Scientist: The target is a plasmid stabilisation protein, and its largely helical site mixes acidic side chains with hydrophobic ones. How does an antibody cover the greasy parts without stranding those charges away from water?

The target sequence is: MTYEVIITPEAEQQIINLHRYITEKAGNVIADNYANALLDYLDGFSTFPHRGNKRDDIRQGMRVTHFRHRTIIAFAVDSRKVFIVGIYHGGQSYETDFL

The starting Fv is: VH: QVQLVQSGAEVKKPGSSVKVSCKASGGNFSKGEMSWVRQAPGQGLEYLGTIRPFVLATRYNQKFKGRVTITADKSTSTAYMELSSLRSEDTAVYYCARLPDSRVSGDNDSYWGQGTMVTVSS VL: DVVMTQSPLSLPVTLGQPASISCRSSQSLQKSPGINYLYWFQQRPGQSPRRLIYKASNRDSGVPDRFSGSGSGTDFTLKISRVEAEDVGVYYCMQGVQQPLTFGQGTKLEIK

This is the structural model for those sequences.
Amino acid sequence: MTYEVIITPEAEQQIINLHRYITEKAGNVIADNYANALLDYLDGFSTFPHRGNKRDDIRQGMRVTHFRHRTIIAFAVDSRKVFIVGIYHGGQSYETDFL
Amino acid sequence: QVQLVQSGAEVKKPGSSVKVSCKASGGNFSKGEMSWVRQAPGQGLEYLGTIRPFVLATRYNQKFKGRVTITADKSTSTAYMELSSLRSEDTAVYYCARLPDSRVSGDNDSYWGQGTMVTVSS
Amino acid sequence: DVVMTQSPLSLPVTLGQPASISCRSSQSLQKSPGINYLYWFQQRPGQSPRRLIYKASNRDSGVPDRFSGSGSGTDFTLKISRVEAEDVGVYYCMQGVQQPLTFGQGTKLEIK
């Protein structure tokens, strides 16, 4: 069974911001590698979507997982779709975005 | 209908650079990936690299490390490929293409530009 | 790099007869169970390539059903059940599982 992975406009902007942040701290090559690795990881939700921890306490149907320790991916699985709703890096709080 | 329209043919001297443009129309430029592939006369296809326009992140074939630069301008829906330090073996048709990929889903379409002939000669 | 090897490199075929092109990869193209990141492209003389088959066995929209793809892991096949004059060209397999993306050498299909 294959799911469609949908990155929300908000999550897209967060990935753009993360890429810019890493570019500033470590240069463009490292930022490109990180962003591409993150996007590859998000594609993996198409075949293995029920990963991470349920966070229904914050938002009904929400899940979170980590990518490389420092990036939190907030997502929801609905029918044959996975909605990537937030990307948070470096200890950024995600709970306030959904309360 | 998605169309990819590339800039015209170029004749270059060894050691110079070339920048090929690829304008997309009729589709969602920001949501997909744009790849560059070349084909030397009578030869097969060779991948150069890819850009993801919404984050402007790039991937390069390491064979071309340091010589290929891929960029994009979201406001004009145009991708660019620049190849520096040109050699005679860089003579080829250069294509932009939306290649299928195991990564970001949601757009499974495949399109190729018409190709841009780049000739490197003394 | 994942090496993609096509066989044969030259394929003369009589009109109306079947044709078969093999593609072998140096590594498995299967990242997920049942999903093989193997693609077939056709390049007619003087034209840009176009995709025929995605993920090993799925035909693109507008591709005639005489084209079929099969295989898994490291061994893949493109078949044309009855070759037509418009099928003349070069056929390439490509892997999409690992950077850099790599193509087979191409198989030139000609009408004999």
């Amino acid at each position: 069974m294959t799911y469609e992975v949908i990155i929300t406009p908000e999550a897209e902007q967060q990935i753009i911001n993360l890429h810019r942040y890493i570019t500033e701290k470590a240069g463009n090559v490292i930022a490109d590698n990180y962003a591409n690795a993150l996007l590859d990881y998000l594609d993996g939700f198409s075949t293995f979507p029920h990963r991470g921890n349920k966070r229904d306490d914050i938002r009904q149907g929400m899940r979170v997982t980590h990518f490389r320790h420092r990036t939190i991916i907030a997502f929801a699985v609905d029918s044959r779709k996975v909605f990537i709703v937030g990307i948070y890096h470096g200890g950024q709080s995600y709970e306030t975005d959904f309360l | 209908q998605v169309q990819l329209v590339q800039s015209g043919a170029e004749v270059k001297k060894p050691g110079s650079s070339v920048k090929v443009s690829c304008k997309a129309s009729g589709g969602n430029f920001s949501k997909g990936e744009m790849s560059w592939v070349r084909q030397a006369p009578g030869q097969g296809l060779e991948y150069l690299g890819t850009i993801r326009p919404f984050v402007l992140a790039t991937r390069y074939n390491q064979k071309f490390k340091g010589r290929v630069t891929i960029t994009a301008d979201k406001s004009t829906s145009t991708a660019y490929m620049e190849l520096s330090s040109l050699r005679s073996e860089d003579t080829a048709v250069y294509y932009c293409a939306r290649l299928p990929d195991s990564r970001v889903s949601g757009d499974n379409d495949s399109y190729w530009g018409q190709g841009t002939m780049v000739t490197v000669s003394s | 790099d994942v090496v993609m090897t096509q066989s044969p490199l030259s394929l003369p075929v009589t009109l109306g007869q079947p044709a078969s092109i093999s593609c072998r990869s140096s590594q498995s193209l299967q990242k997920s169970p049942g999903i093989n990141y193997l693609y077939w492209f056709q390049q007619r003389p003087g034209q840009s390539p176009r995709r025929l088959i995605y993920k090993a066995s799925n035909r693109d929209s507008g591709v005639p059903d005489r084209f079929s793809g099969s295989g898994s892991g490291t061994d893949f096949t493109l078949k044309i059940s009855r070759v037509e004059a418009e099928d003349v060209g070069v056929y390439y397999c490509m892997q999409g599982v690992q950077q850099p993306l790599t193509f087979g050498q191409g198989t030139k299909l000609e009408i004999k």

Colleague: Every structure and outcome here is computed, judged at a predicted interface rather than measured. HC and LC mark the antibody's heavy and light chains, and numbering is sequential along each chain.

At the start, CDR-H2 makes most of the contacts. HC Arg52 and HC Arg59 pair with target Asp40, while HC Phe54 lies against target Glu12, Ile15, Ile16 and Leu39. From CDR-H1, HC Lys31 pairs with target Glu12.

Scientist: What does HC Ser102 to Asn do in CDR-H3?

Colleague: Predicted affinity is higher, and this variant becomes the parent sequence. Serine only grazes target Asp43, whereas asparagine rests against it and hydrogen-bonds to target Asp40. The longer side chain probably brings a donor within reach of that carboxylate.

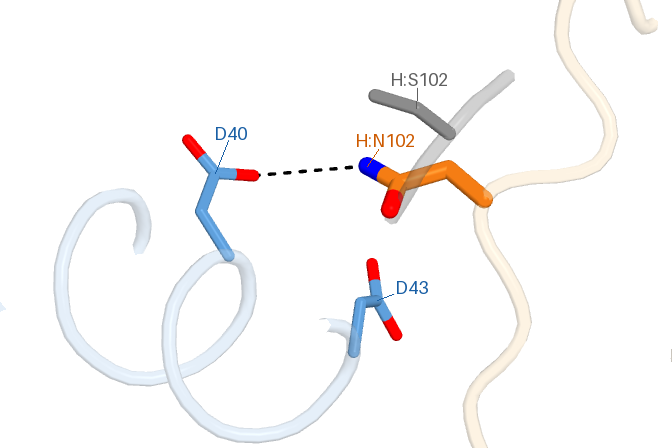
HC Ser102 to Asn, with the old side chain gray, the new one orange, and target Asp40 and Asp43 blue. These views use one predicted model apiece and draw its polar contacts as dashes; the discussion ignores those that don't recur across predictions.

Scientist: And HC Leu56 to Ile, in CDR-H2?

Colleague: It scores below the parent sequence. Both residues just brush target Asp32, so the contacts don't explain the drop. Branching next to the backbone may suit this loop poorly.

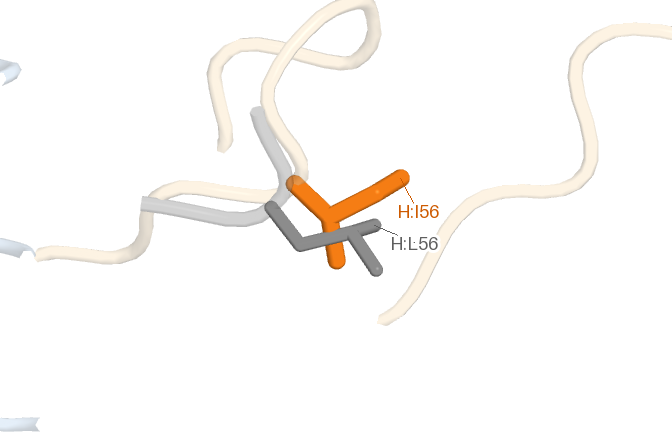
HC Leu56 to Ile, with no target residue close enough to draw.

Scientist: Suppose HC Leu56 to Ile comes with HC Ser105 to Arg.

Colleague: Predicted affinity is lower. HC Ser105, in CDR-H3, lightly touches target Glu4, Val5 and Ile6, but the variant cannot be placed reliably, so its contacts are unknown. The isoleucine is unfavorable alone and may account for the loss.

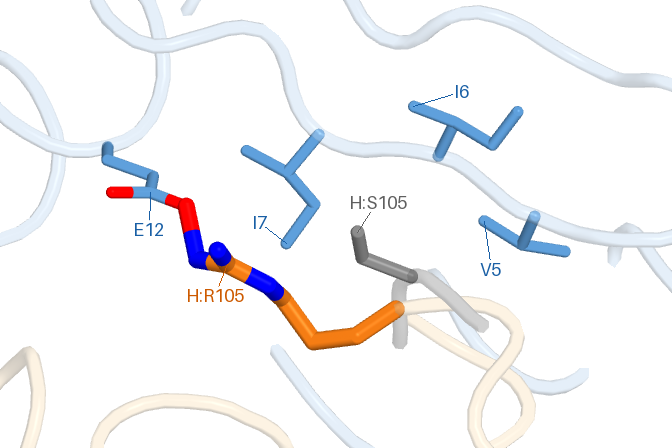
HC Ser105 to Arg, with target Val5, Ile6, Ile7 and Glu12.

Scientist: What about HC Arg52 to Met?

Colleague: That scores far below the parent sequence. Arginine forms a salt bridge with target Asp40, hydrogen-bonds to the side chain and backbone of target Asn36, and leans on target Leu39. The variant has no dependable pose, plausibly because methionine supplies neither the charge nor the donors.

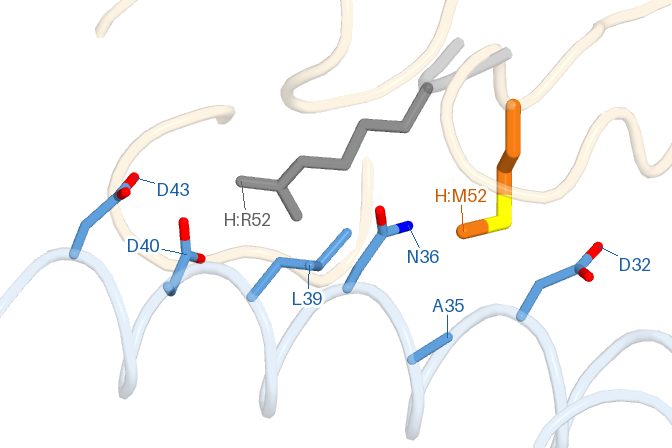
HC Arg52 to Met, with target residues including Asn36, Leu39 and Asp40.

Scientist: How does HC Ser105 to Arg fare alone?

Colleague: It scores about level, so serine stays. Serine's contacts are marginal, and arginine finds no lasting partner. This points to HC Ile56 as the liability in the earlier pair.

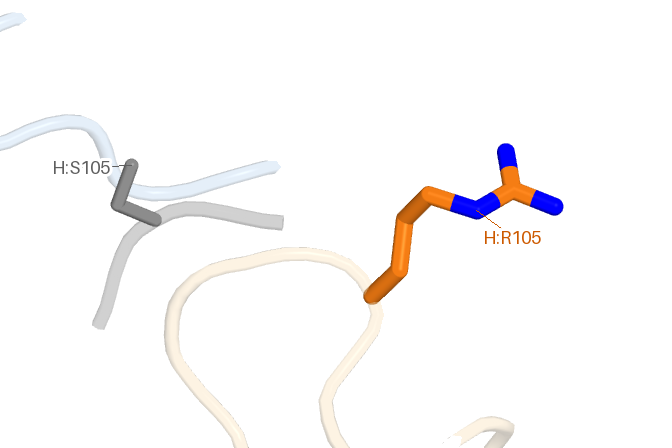
HC Ser105 to Arg, with the old binder laid onto the new pose and no target residue near enough to draw.

Scientist: And HC Asn102 to Tyr?

Colleague: Predicted affinity is much lower. The amide that bonds to target Asp40 is gone, and the docking becomes uncertain. Since serine and asparagine both do better, the ring may be too bulky beside target Asp40 and Asp43.

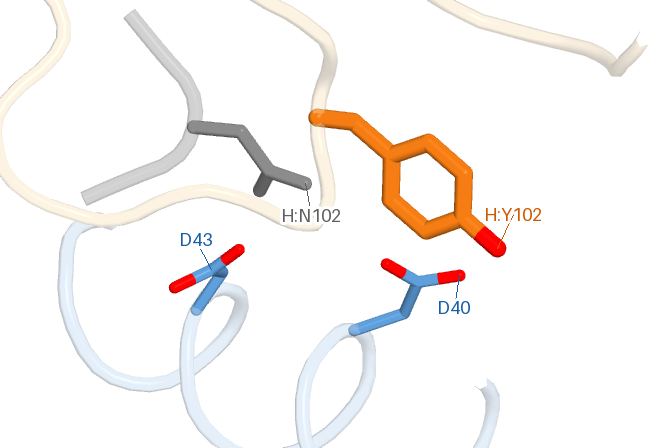
HC Asn102 to Tyr, laid onto the earlier pose, with target Asp40 and Asp43.

Scientist: What happens with HC Arg52 to Lys?

Colleague: It falls far below the parent sequence, with no trustworthy pose. Lysine keeps the charge but lacks the flat guanidinium group, whose several donors can engage target Asn36 and Asp40 together. Taken with methionine, this suggests that neither length nor charge is enough.

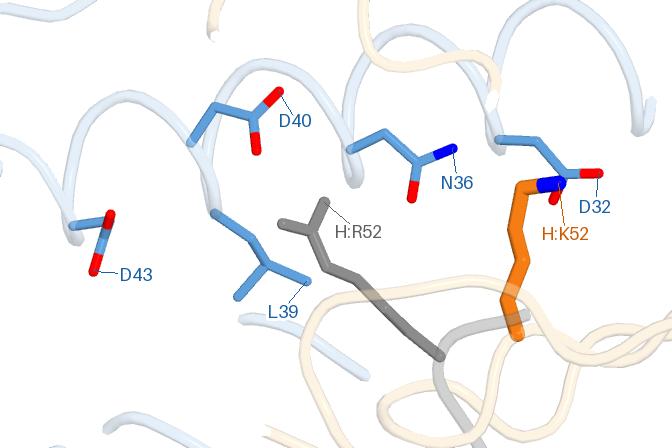
HC Arg52 to Lys, with target residues including Asn36, Leu39 and Asp40.

Scientist: How about HC Phe54 to His with HC Gly106 to Arg?

Colleague: The pair has far lower predicted affinity. In the parent sequence, the phenylalanine covers target Glu12, Ile15 and Leu39, and the glycine backbone hydrogen-bonds to target Glu4. The variant's placement is unresolved. Histidine may be too polar for that patch, or arginine may crowd CDR-H3, but the effects cannot be separated.

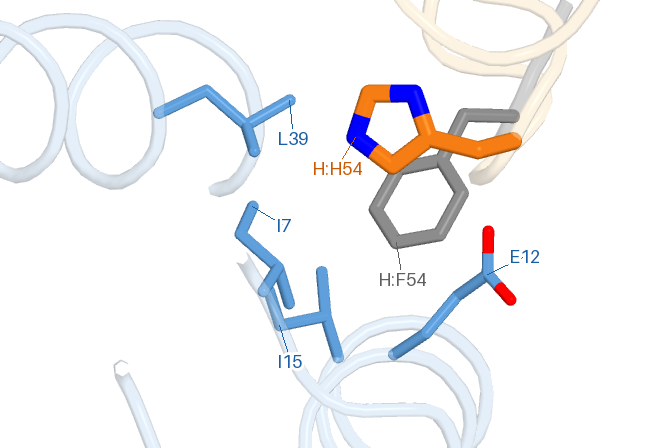
HC Phe54 to His, with target Ile7, Glu12, Ile15 and Leu39.

Scientist: What does HC Arg103 to Glu do?

Colleague: It scores below the parent sequence. This arginine pairs with target Asp40 in the starting design, though in the parent sequence it only skims target Val5 and Asp43. No reliable pose emerges for glutamate, which the nearby acids may repel.

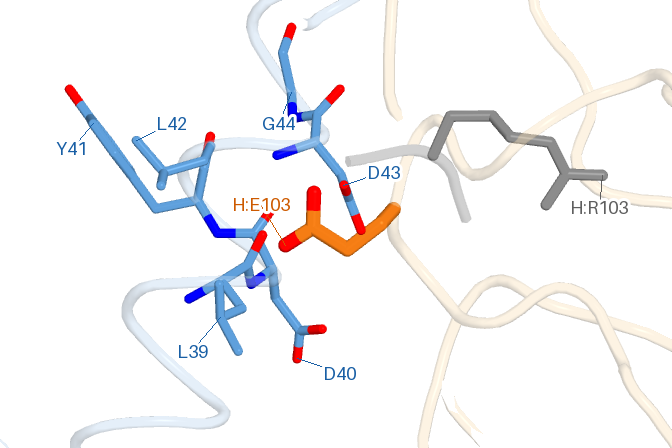
HC Arg103 to Glu, laid onto the earlier pose, with target Leu39 through Gly44.

Scientist: And HC Arg103 to Tyr with HC Val104 to Ile?

Colleague: Predicted affinity is higher, and both mutations enter the parent sequence. Tyrosine replaces arginine's glancing contacts by settling against target Thr2, Asp43 and Ser46. Where valine meets only target Ile7, isoleucine also reaches Val5, Leu39, Leu42 and Asp43. Both new residues hydrogen-bond to target Asp43 through their backbones, although LC Ser32 loses its bond to target Thr47.

Fuller packing between the target's strand and helix probably outweighs that loss, but neither mutation can take the credit alone.

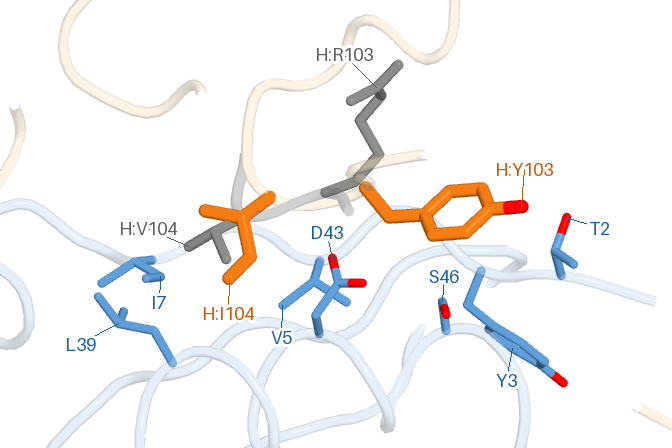
HC Arg103 to Tyr and HC Val104 to Ile, with target residues including Thr2, Val5, Ile7, Leu39, Asp43 and Ser46.

Scientist: What about LC Ile35 to Leu, in CDR-L1?

Colleague: Predicted affinity is essentially unchanged, and isoleucine stays. It rests on target Thr47, which leucine only grazes, so close packing here seems to matter little.

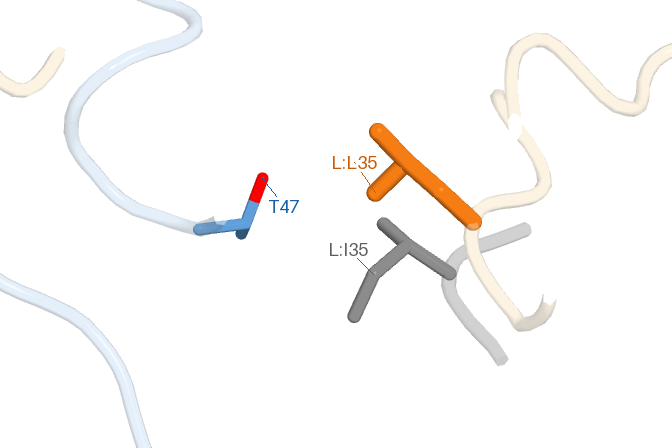
LC Ile35 to Leu, with target Thr47.

Scientist: How does HC Ile104 to His compare?

Colleague: It scores far below the parent sequence. Histidine leaves the hydrophobic cluster that isoleucine occupies, lying against target Asn36 and hydrogen-bonding to target Asp40. The pose shifts, and HC Tyr103 loses its contact with target Thr2 and its backbone bond to target Asp43. A new polar contact apparently cannot repay the lost packing.

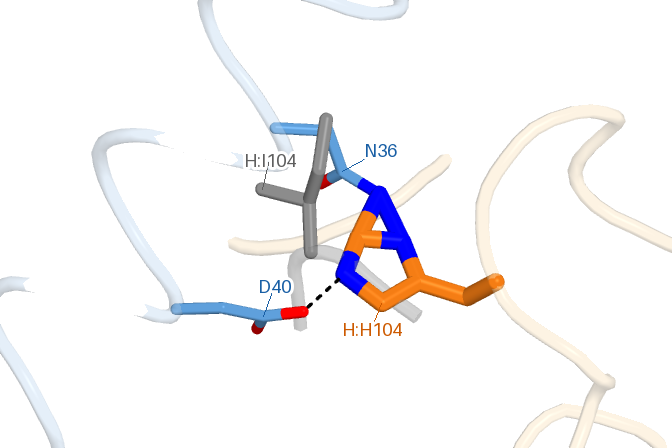
HC Ile104 to His, with the old binder laid onto the new pose, beside target Asn36 and Asp40.

Scientist: And HC Thr58 to Tyr, in CDR-H2?

Colleague: Much lower predicted affinity results. Threonine bonds to target Asp32 and Asn36 through its backbone, and to Asp32 through its hydroxyl. The variant has no convincing placement. Tyrosine holds its hydroxyl much farther out, and its ring may prevent that close approach.

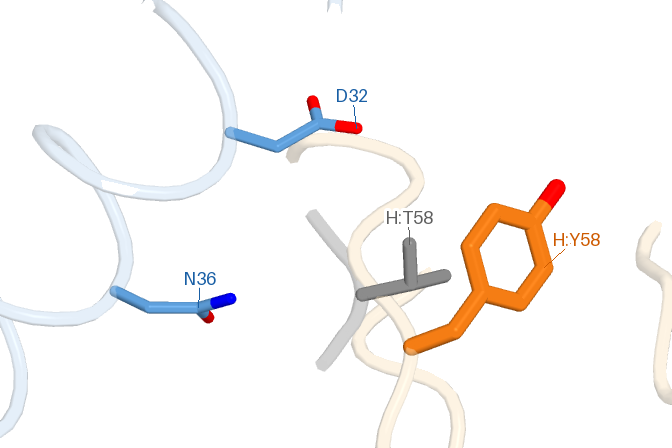
HC Thr58 to Tyr, with target Asp32 and Asn36.

Scientist: What does HC Leu56 to Gly do?

Colleague: It scores above the parent sequence and replaces it. Glycine, like leucine, hardly touches target Asp32, so contacts offer no explanation. With glycine ahead of leucine and isoleucine behind, the loop may prefer a backbone shape that side chains hinder, especially beta-branched ones.

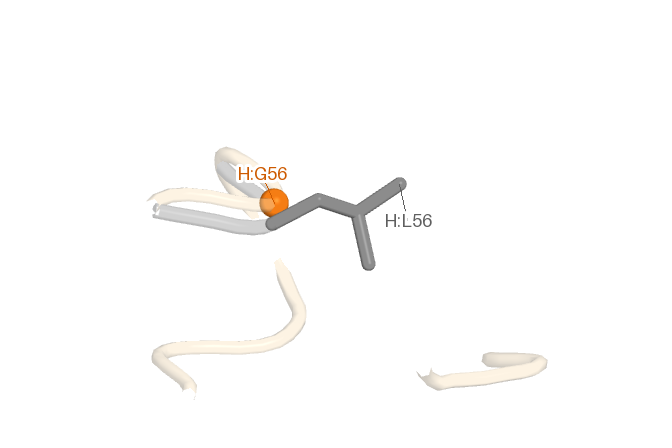
HC Leu56 to Gly, with no target residue close enough to draw.

Scientist: And LC Ile35 to Val?

Colleague: The two score about the same, so the parent sequence stands. Valine keeps the contact with target Thr47, suggesting that isoleucine's extra carbon adds little.

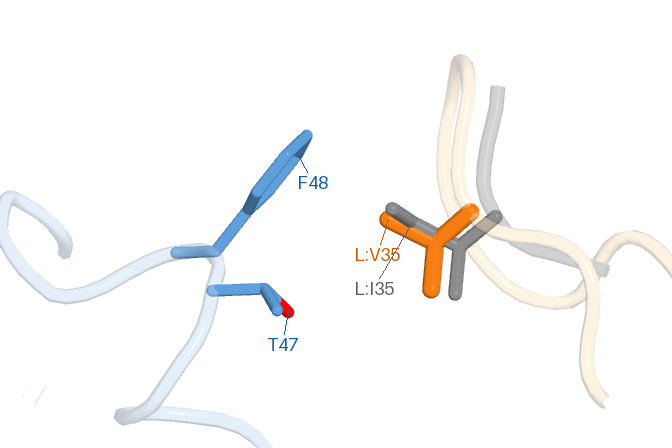
LC Ile35 to Val, with target Thr47 and Phe48.

Scientist: Which design ranks highest overall?

Colleague: The one carrying HC Gly56, HC Asn102, HC Tyr103 and HC Ile104, whose predicted affinity is far higher than the starting design's. Its interface is modelled with confidence.

Its sequence is: VH: QVQLVQSGAEVKKPGSSVKVSCKASGGNFSKGEMSWVRQAPGQGLEYLGTIRPFVGATRYNQKFKGRVTITADKSTSTAYMELSSLRSEDTAVYYCARLPDNYISGDNDSYWGQGTMVTVSS VL: DVVMTQSPLSLPVTLGQPASISCRSSQSLQKSPGINYLYWFQQRPGQSPRRLIYKASNRDSGVPDRFSGSGSGTDFTLKISRVEAEDVGVYYCMQGVQQPLTFGQGTKLEIK

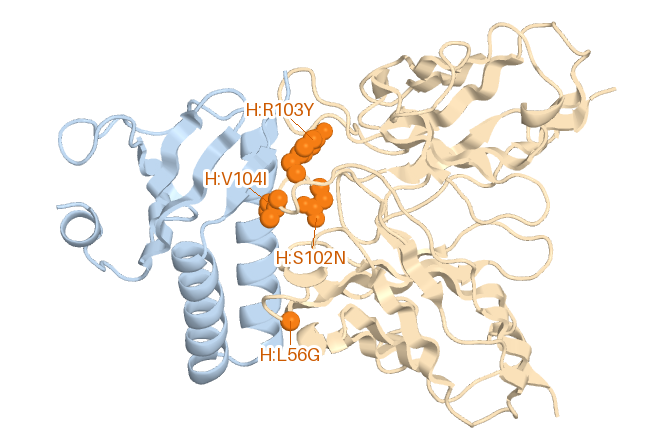
The final complex, with the target pale blue, the binder pale orange and side chains that differ from the start as orange spheres.

Scientist: So what does this target want from a binder?

Colleague: The predictions favor well-placed hydrogen-bond donors beside hydrophobic packing. In CDR-H2, that means arginine at HC 52 for target Asn36 and Asp40, compact threonine at HC 58 for target Asp32, and glycine at HC 56. HC Phe54 covers the patch around target Ile15 and Leu39, while HC Lys31 and HC Arg59 supply salt bridges, though no variant isolates these three.

In CDR-H3, they favor tyrosine at HC 103 together with isoleucine at HC 104, which fills the space among target Val5, Ile7, Leu39 and Leu42 while both backbones bond to target Asp43. A modest polar residue, asparagine, suits HC 102, although its bond to target Asp40 is not evident in the final model. LC 35 accepts isoleucine, leucine or valine.

They disfavor replacing HC Arg52, even with lysine, and argue against bulky rings at HC 58 or HC 102, isoleucine at HC 56, an acid at HC 103 and a polar ring at HC 104.